# A nanobody against an LLM class flavin-dependent oxidoreductase

An isoleucine on one target helix stands out at this site, touched by all of the starting nanobody's CDR1, CDR2 and framework. The target is an LLM class flavin-dependent oxidoreductase from the Terrabacteria group, possibly a single domain of it. Every structure and binding outcome here is computed, and none is measured.

Target sequence: MIKVAVMMSATIRDGGGFLAEVRALEAAGAEMIGLDGDGPEHQIIVGAIAAVTQRVRLRIGAPDHAAILQQLSRGRVVVGEPEGETWVKVPIPPDKSAWAATLADQEAAGATGIIVAWDPRLVDLLRNPEPDDRSDLLMSTG

Starting nanobody: QVQLQESGGGLVQAGGSLRLSCAASGNIDSIIFMGWYRQAPGKEREFVAAIILGDFTFYADSVKGRFTISRDNAKNTVYLQMNSLKPEDTAVYYCASGLLDYWGQGTQVTVSS

Computed backbone of the complex, before any changes:
């Protein structure tokens, strides 16, 4: 099954809400979470993400603070692109049908996963990726 | 809801030391992050140091080797030990928690040359 990485905004207006969303994304099956920003203050946000998650990988853009973040996360930090994996940036699709098509296209192309910017629909898209598919009704005519 | 109260600021000569304290109260069981930020007159607030889960510390480059952050969990208090102070460390120092949701009122640190 193709994997999903989510890029969170570094501009945080509600820290408690941000961390709750991170936990919800992990529970929904996100493979990797990254942050849009690489400054020292952004690495602290990655540290907070590591502290509230158990399994999700943590993508950072530069190796600064990688050692302490690896200790905090117990080995979940990825710097830059993961070796041997193909990750494709895609825009968040307009609906579930476009989402399902994007996942299928990238899986057929051999991608390991897709990278999307955070969107409030992502938890639902991760948990319920299949659209209400009427094609089963059409196939029954054949 | 978390309340933060800073203390320990003051006037000190260059090369001197100060220890800042930040006492947390309220719904403290959910605190995973505590940190120090500072703001000099006419400048934006900037990151100084942070401690996550009581063990994992982060520092701005400008303070590495001179400042040490620590936490006393029994007192729900975070400390910033500031050594080898320079005039450019002069600022109001703010304690923050809840991933920047909660802030103290600030404590002034003035380093004279």
């Amino acid at each position: 099954m193709i994997k999903v990485a989510v890029m969170m905004s570094a501009t945080i207006r509600d820290g408690g809400g941000f961390l709750a969303e991170v936990r919800a994304l992990e529970a929904a099956g996100a493979e990797m979470i990254g942050l849009d920003g690489d400054g020292p203050e952004h690495q602290i946000i990655v540290g907070a993400i590591a502290a509230v998650t158990q399994r999700v990988r943590l993508r950072i853009g530069a190796p600064d603070h990688a050692a302490i973040l690896q200790q905090l996360s117990r080995g979940r930090v990825v710097v830059g692109e993961p070796e041997g994996e193909t990750w494709v940036k895609v825009p968040i699709p307009p609906d579930k049908s476009a989402w399902a098509a994007t996942l299928a296209d990238q899986e057929a192309a051999g991608a390991t996963g897709i990278i999307v910017a955070w969107d409030p629909r992502l938890v639902d898209l991760l948990r319920n990726p299949e659209p209400d598919d009427r094609s089963d009704l059409l196939m029954s005519t054949g | 809801q978390v309340q933060l109260q800073e203390s320990g600021g003051g006037l000190v000569q260059a090369g001197g030391s100060l220890r800042l304290s930040c006492a947390a109260s309220g719904n403290i069981d959910s605190i995973i992050f505590m940190g120090w930020y500072r703001q000099a007159p006419g400048k934006e607030r900037e990151f100084v140091a942070a401690i996550i889960l009581g063990d994992f510390t982060f520092y701005a480059d400008s303070v590495k080797g001179r400042f040490t952050i620590s936490r006393d969990n029994a007192k729900n208090t975070v400390y910033l030990q500031m050594n080898s102070l320079k005039p450019e460390d002069t600022a109001v120092y703010y304690c923050a928690s809840g991933l920047l949701d909660y802030w103290g009122q600030g404590t002034q640190v003035t380093v004279s040359s």

Numbering runs sequentially along each chain, without an antibody scheme. The isoleucine is target Ile44, which meets binder Phe33, Phe47, Ala50 and Phe58. CDR2 also covers the helix bearing target Ile68 and Leu72, while CDR3 reaches target Gly15 and Phe18.

## Trial 1: positions 28, 56 and 100

With threonine in place of binder Ile28, tyrosine in place of Phe56 and tryptophan in place of Leu100, predicted affinity rises sharply.

Position 28 has no steady contact either way, and Tyr56 keeps phenylalanine's contacts with target Ile68, Gln71 and Leu72. Trp100 reaches target Glu41, Ile44 and Ile45, where leucine had no steady partner. Binder Phe58 trades target Leu72 for Gln43, and binder Leu99 loses target Ile45. The broad indole plausibly helps by covering hydrophobic surface, though no swap is isolated. All three enter the current lead.

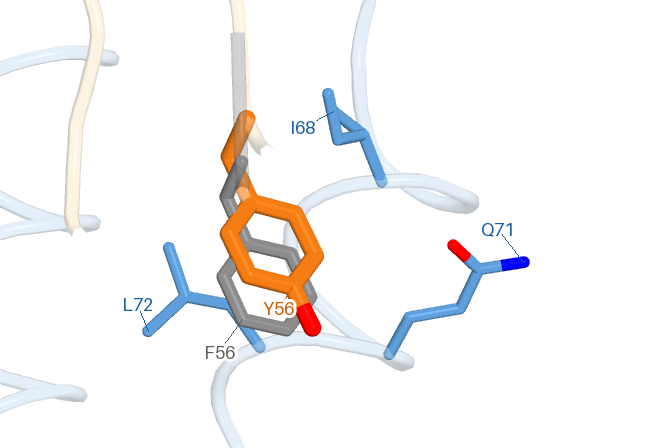
Tyrosine (orange) in place of Phe56 (gray), with target Ile68, Gln71 and Leu72 (blue). Here and below, any dashes link polar atoms that lie close in one sampled model; the text goes by what most predictions agree on, which may be fewer bonds.

## Trial 2: position 54

The predicted consequence of aspartate in place of binder Gly54 is strengthened binding.

Neither residue touches the target steadily, so contacts do not explain the gain. Asp54 joins the current lead.

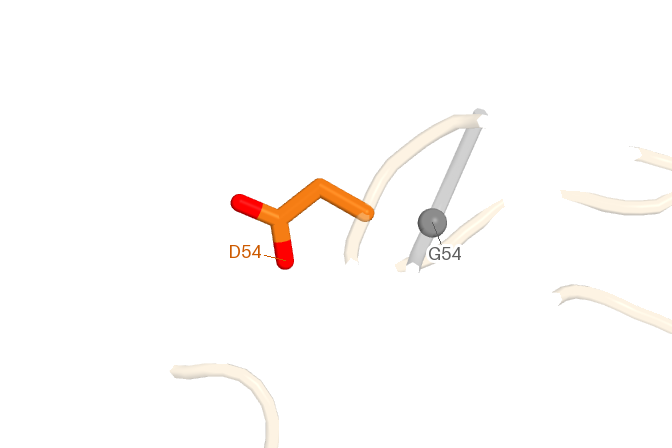
Aspartate in place of Gly54, with no target residue near enough to draw.

## Trial 3: positions 56, 98 and 99

With glutamine in place of binder Tyr56 and isoleucine in place of both Gly98 and Leu99, modelled recognition is far poorer.

The variant has no reliable placement. In the current lead, Gly98 grazes target Gly15 and Gly16, while Leu99 nestles among target Ile12, Gly15, Phe18, Leu19 and Ala48. Branched isoleucines may crowd this area, and glutamine removes an aromatic ring.

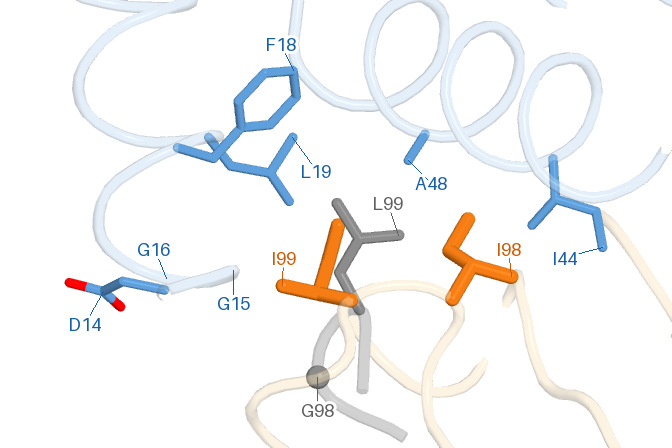
Isoleucines in place of Gly98 and Leu99, near target Gly15, Gly16, Phe18 and Leu19.

## Trial 4: positions 52, 58 and 99

Phenylalanine in place of binder Ile52, isoleucine in place of Phe58 and phenylalanine in place of Leu99 make predicted binding much weaker.

No dependable complex emerges. Ile52 ordinarily lies against target Ile44, Gly47 and Leu72, and Phe58 spans target Gln43, His65, Ile68 and Leu69. Every swap stays hydrophobic, suggesting that shape matters.

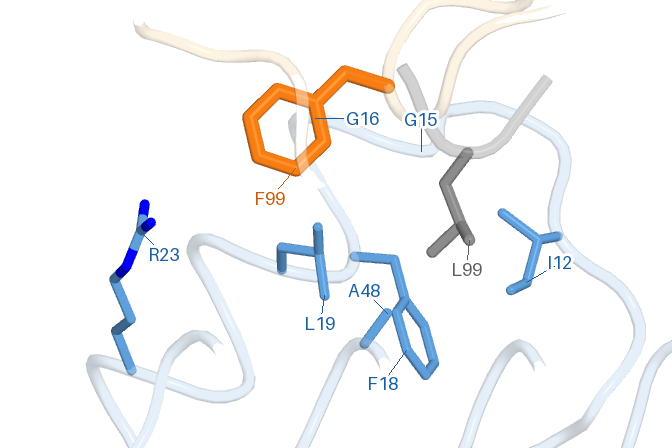
Phenylalanine in place of Leu99, laid onto the earlier pose, near target Ile12, Phe18 and Leu19.

## Trial 5: position 101

With glutamate in place of binder Asp101, computed affinity goes down.

Aspartate hydrogen-bonds to the backbone of target Gly15 and Gly16 and rests against Gly15. Glutamate holds only Gly16, while still facing the like charge of target Asp14. Its extra carbon probably shifts the carboxylate out of position.

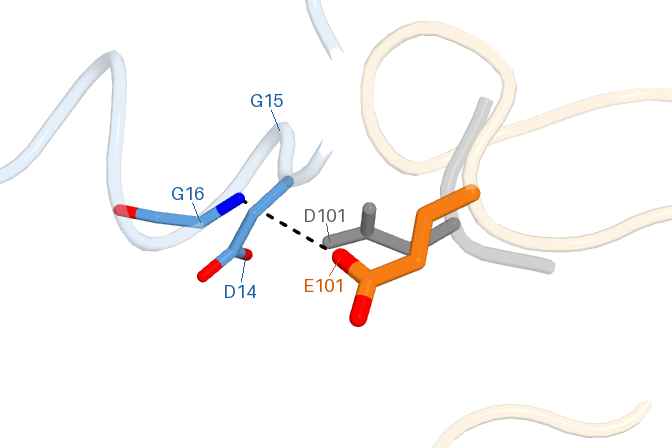
Glutamate in place of Asp101, with target Asp14, Gly15 and Gly16.

## Trial 6: position 50

The expected consequence of valine in place of binder Ala50 is greatly weakened binding.

Both residues touch target Ile44, but with valine present, binder Ile52 loses its own contact there. The added methyl groups may prop the surfaces apart.

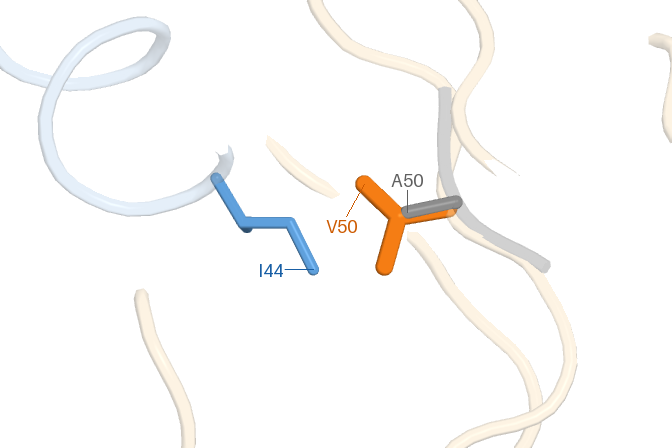
Valine in place of Ala50, with target Ile44.

## Trial 7: positions 33, 53 and 101

With tryptophan in place of binder Phe33, methionine in place of Leu53 and threonine in place of Asp101, predicted recognition is much poorer.

The variant's position is uncertain. The swaps disturb Phe33 on target Ile44, Leu53 on target Ala51 and Leu72, and the carboxylate by the target glycines. Any could be responsible.

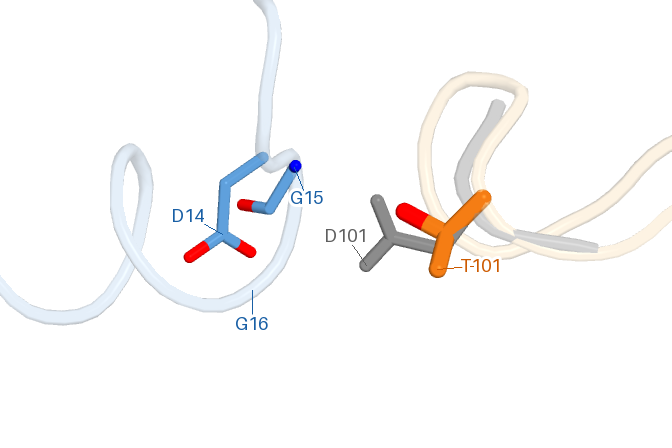
Threonine in place of Asp101, laid onto the earlier pose, with target Asp14, Gly15 and Gly16.

## Trial 8: position 32

Valine in place of binder Ile32 makes predicted binding essentially no different.

Both touch target Val52, so isoleucine's extra carbon appears dispensable. The current lead retains Ile32.

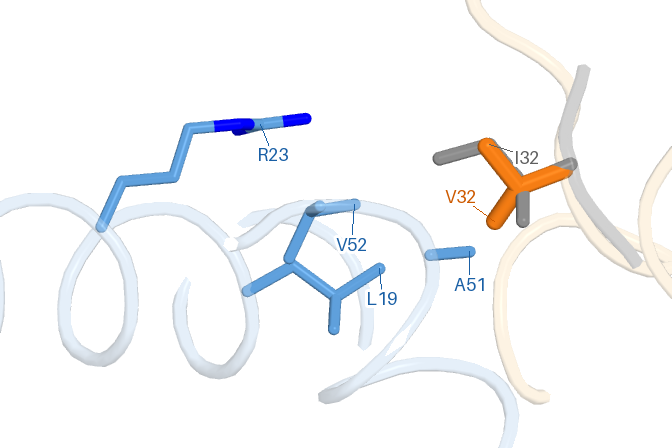
Valine in place of Ile32, near target Leu19, Arg23, Ala51 and Val52.

## Trial 9: positions 33, 53 and 99

With asparagine in place of binder Phe33 and phenylalanine in place of both Leu53 and Leu99, modelled affinity drops steeply.

No trustworthy pose results. Asparagine is a polar substitute for the ring on target Ile44, and the new rings may be too bulky where leucines met target Ala51 and Ala48. Their effects cannot be separated.

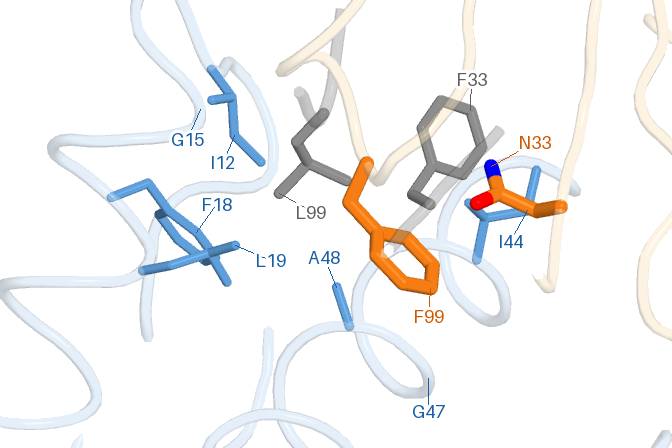
Phenylalanine in place of Leu99 and asparagine in place of Phe33, near target Phe18, Ile44 and Ala48.

## Trial 10: positions 52, 56 and 100

The computed consequence of valine in place of binder Ile52, leucine in place of Tyr56 and proline in place of Trp100 is severely weakened binding.

The nanobody finds no convincing placement. Each swap shrinks a side chain covering target Ile44 or Leu72, and proline may also distort CDR3.

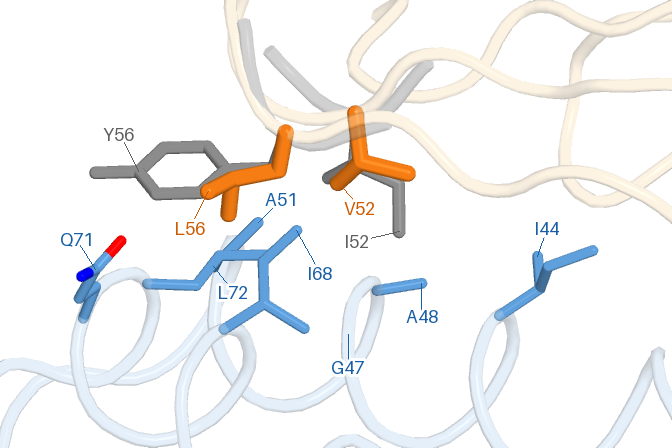
Valine in place of Ile52 and leucine in place of Tyr56, laid onto the earlier pose, near target Ile44, Ile68 and Leu72.

## Trial 11: positions 98, 99 and 100

With leucine in place of binder Gly98, tryptophan in place of Leu99 and methionine in place of Trp100, expected recognition is far poorer.

The binding geometry is unresolved. Bulk moves toward target Gly15 and Phe18 while the ring over target Ile44 and Ile45 disappears, plausibly spoiling the fit of CDR3.

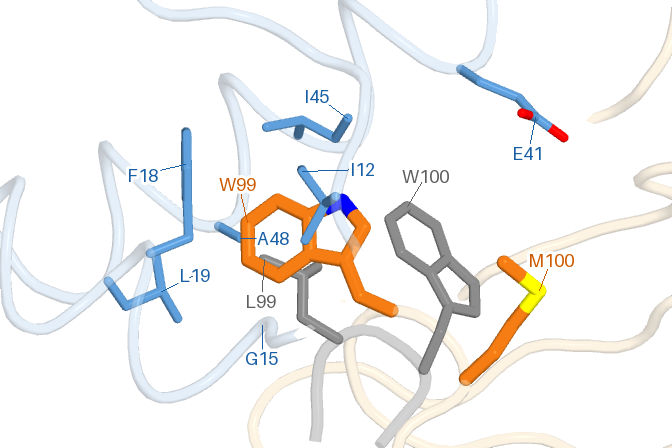
Tryptophan in place of Leu99 and methionine in place of Trp100, near target Phe18, Glu41 and Ile45.

## Trial 12: position 56

Histidine in place of binder Tyr56 makes predicted binding much weaker.

Histidine keeps target Ile68 and Leu72 but loses Gln71, which both tyrosine and phenylalanine reach. Its smaller, more polar ring probably covers this largely nonpolar helix face less well.

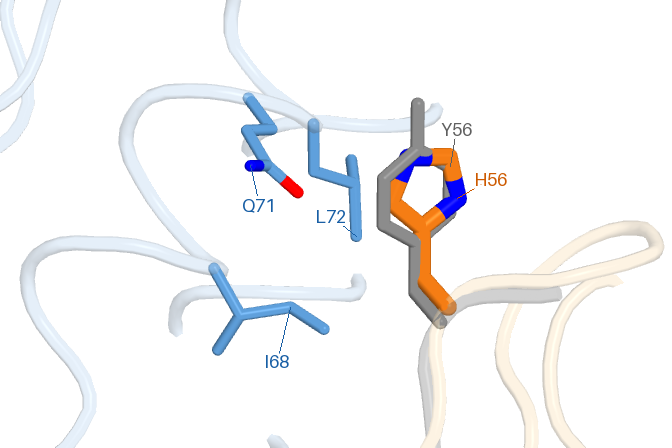
Histidine in place of Tyr56, with target Ile68, Gln71 and Leu72.

## Trial 13: positions 32, 52 and 56

With leucine in place of binder Ile32, threonine in place of Ile52 and histidine in place of Tyr56, computed affinity falls sharply.

No reliable pose is found. His56 is costly alone, so the others are hard to judge. Leucine reshapes the side chain facing target Val52, and threonine brings a hydroxyl to nonpolar target Ile44 and Leu72.

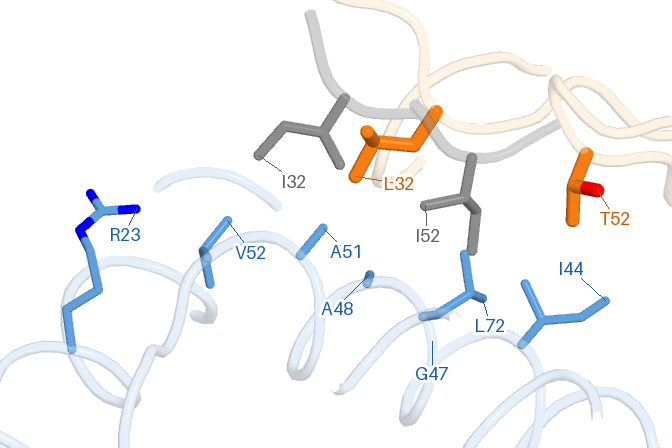
Leucine in place of Ile32 and threonine in place of Ile52, near target Ile44, Val52 and Leu72.

## Trial 14: position 101

The modelled consequence of serine in place of binder Asp101 is greatly weakened binding.

Serine escapes the like charge of target Asp14 and still hydrogen-bonds to Gly15, but loses the Gly16 bond and the packing against Gly15. Together with the glutamate result, this suggests that engaging both glycines outweighs the repulsion.

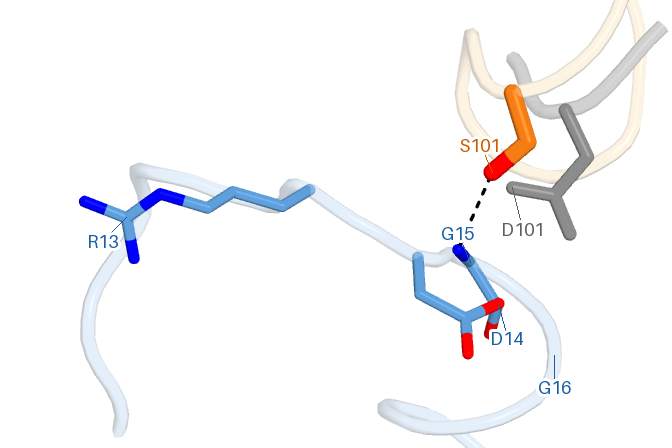
Serine in place of Asp101, with target Asp14, Gly15 and Gly16.

## Trial 15: position 53

With tyrosine in place of binder Leu53, predicted recognition is much poorer.

Tyrosine keeps target Ala51 and Leu72 and adds a hydrogen bond to the Ala51 backbone. However, binder Ile52 and Trp100 both lose target Ile44. The larger ring may shift the nanobody off that central residue.

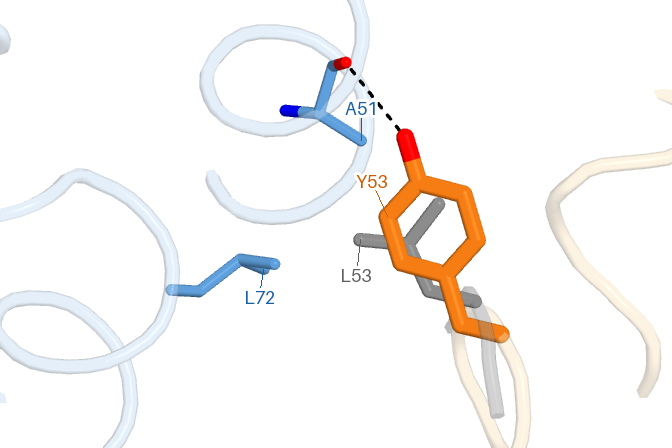
Tyrosine in place of Leu53, with target Ala51 and Leu72.

## Trial 16: position 100

Arginine in place of binder Trp100 makes predicted binding weaker.

Arginine forms a salt bridge with target Glu41, which binder Tyr37 now also touches and hydrogen-bonds. Position 100 gives up target Ile44 and Ile45, and binder Phe47 loses target Pro40. The polar gains apparently do not repay the lost hydrophobic cover.

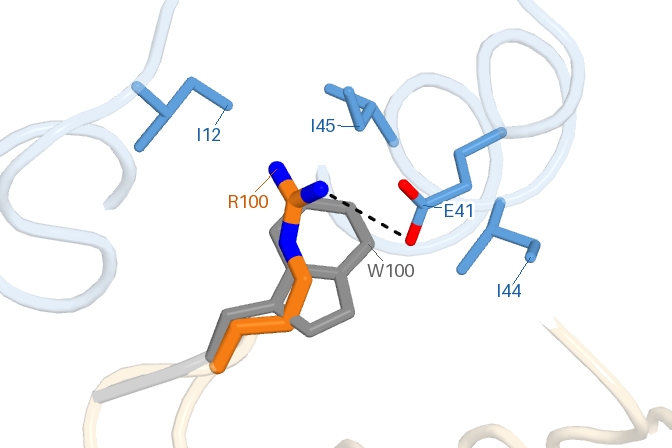
Arginine in place of Trp100, near target Glu41, Ile44 and Ile45.

## The resulting design

The best design is the trial 2 variant, carrying Thr28, Asp54, Tyr56 and Trp100. It is predicted to bind far better than the start, with a confidently modelled interface.

Final nanobody: QVQLQESGGGLVQAGGSLRLSCAASGNTDSIIFMGWYRQAPGKEREFVAAIILDDYTFYADSVKGRFTISRDNAKNTVYLQMNSLKPEDTAVYYCASGLWDYWGQGTQVTVSS

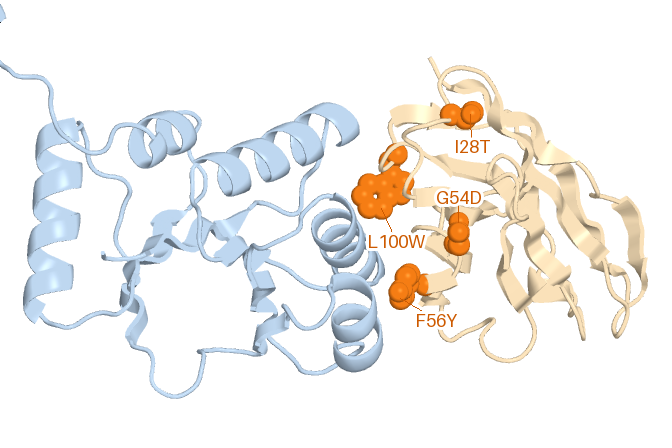
The final complex, with the target pale blue, the binder pale orange and side chains differing from the start as orange spheres.

## What this target wants

The predictions favor close hydrophobic cover of target Ile44 by binder Phe33, Phe47, Ala50, Ile52 and Trp100, with position 50 small and position 100 a broad aromatic. Along the target helix bearing Ile68 and Leu72, they favor six-membered rings at binder positions 56 and 58, with leucine at 53. Binder Leu99 fills the patch around target Phe18, although it and Phe33, Ile52 and Phe58 are only changed in combinations. Aspartate suits binder position 101, bridging the backbone of target Gly15 and Gly16, while position 32 accepts isoleucine or valine.

The predictions disfavor extra bulk at binder positions 50 and 53, histidine at 56, glutamate or serine at 101, and polar contacts gained at the expense of packing on target Ile44.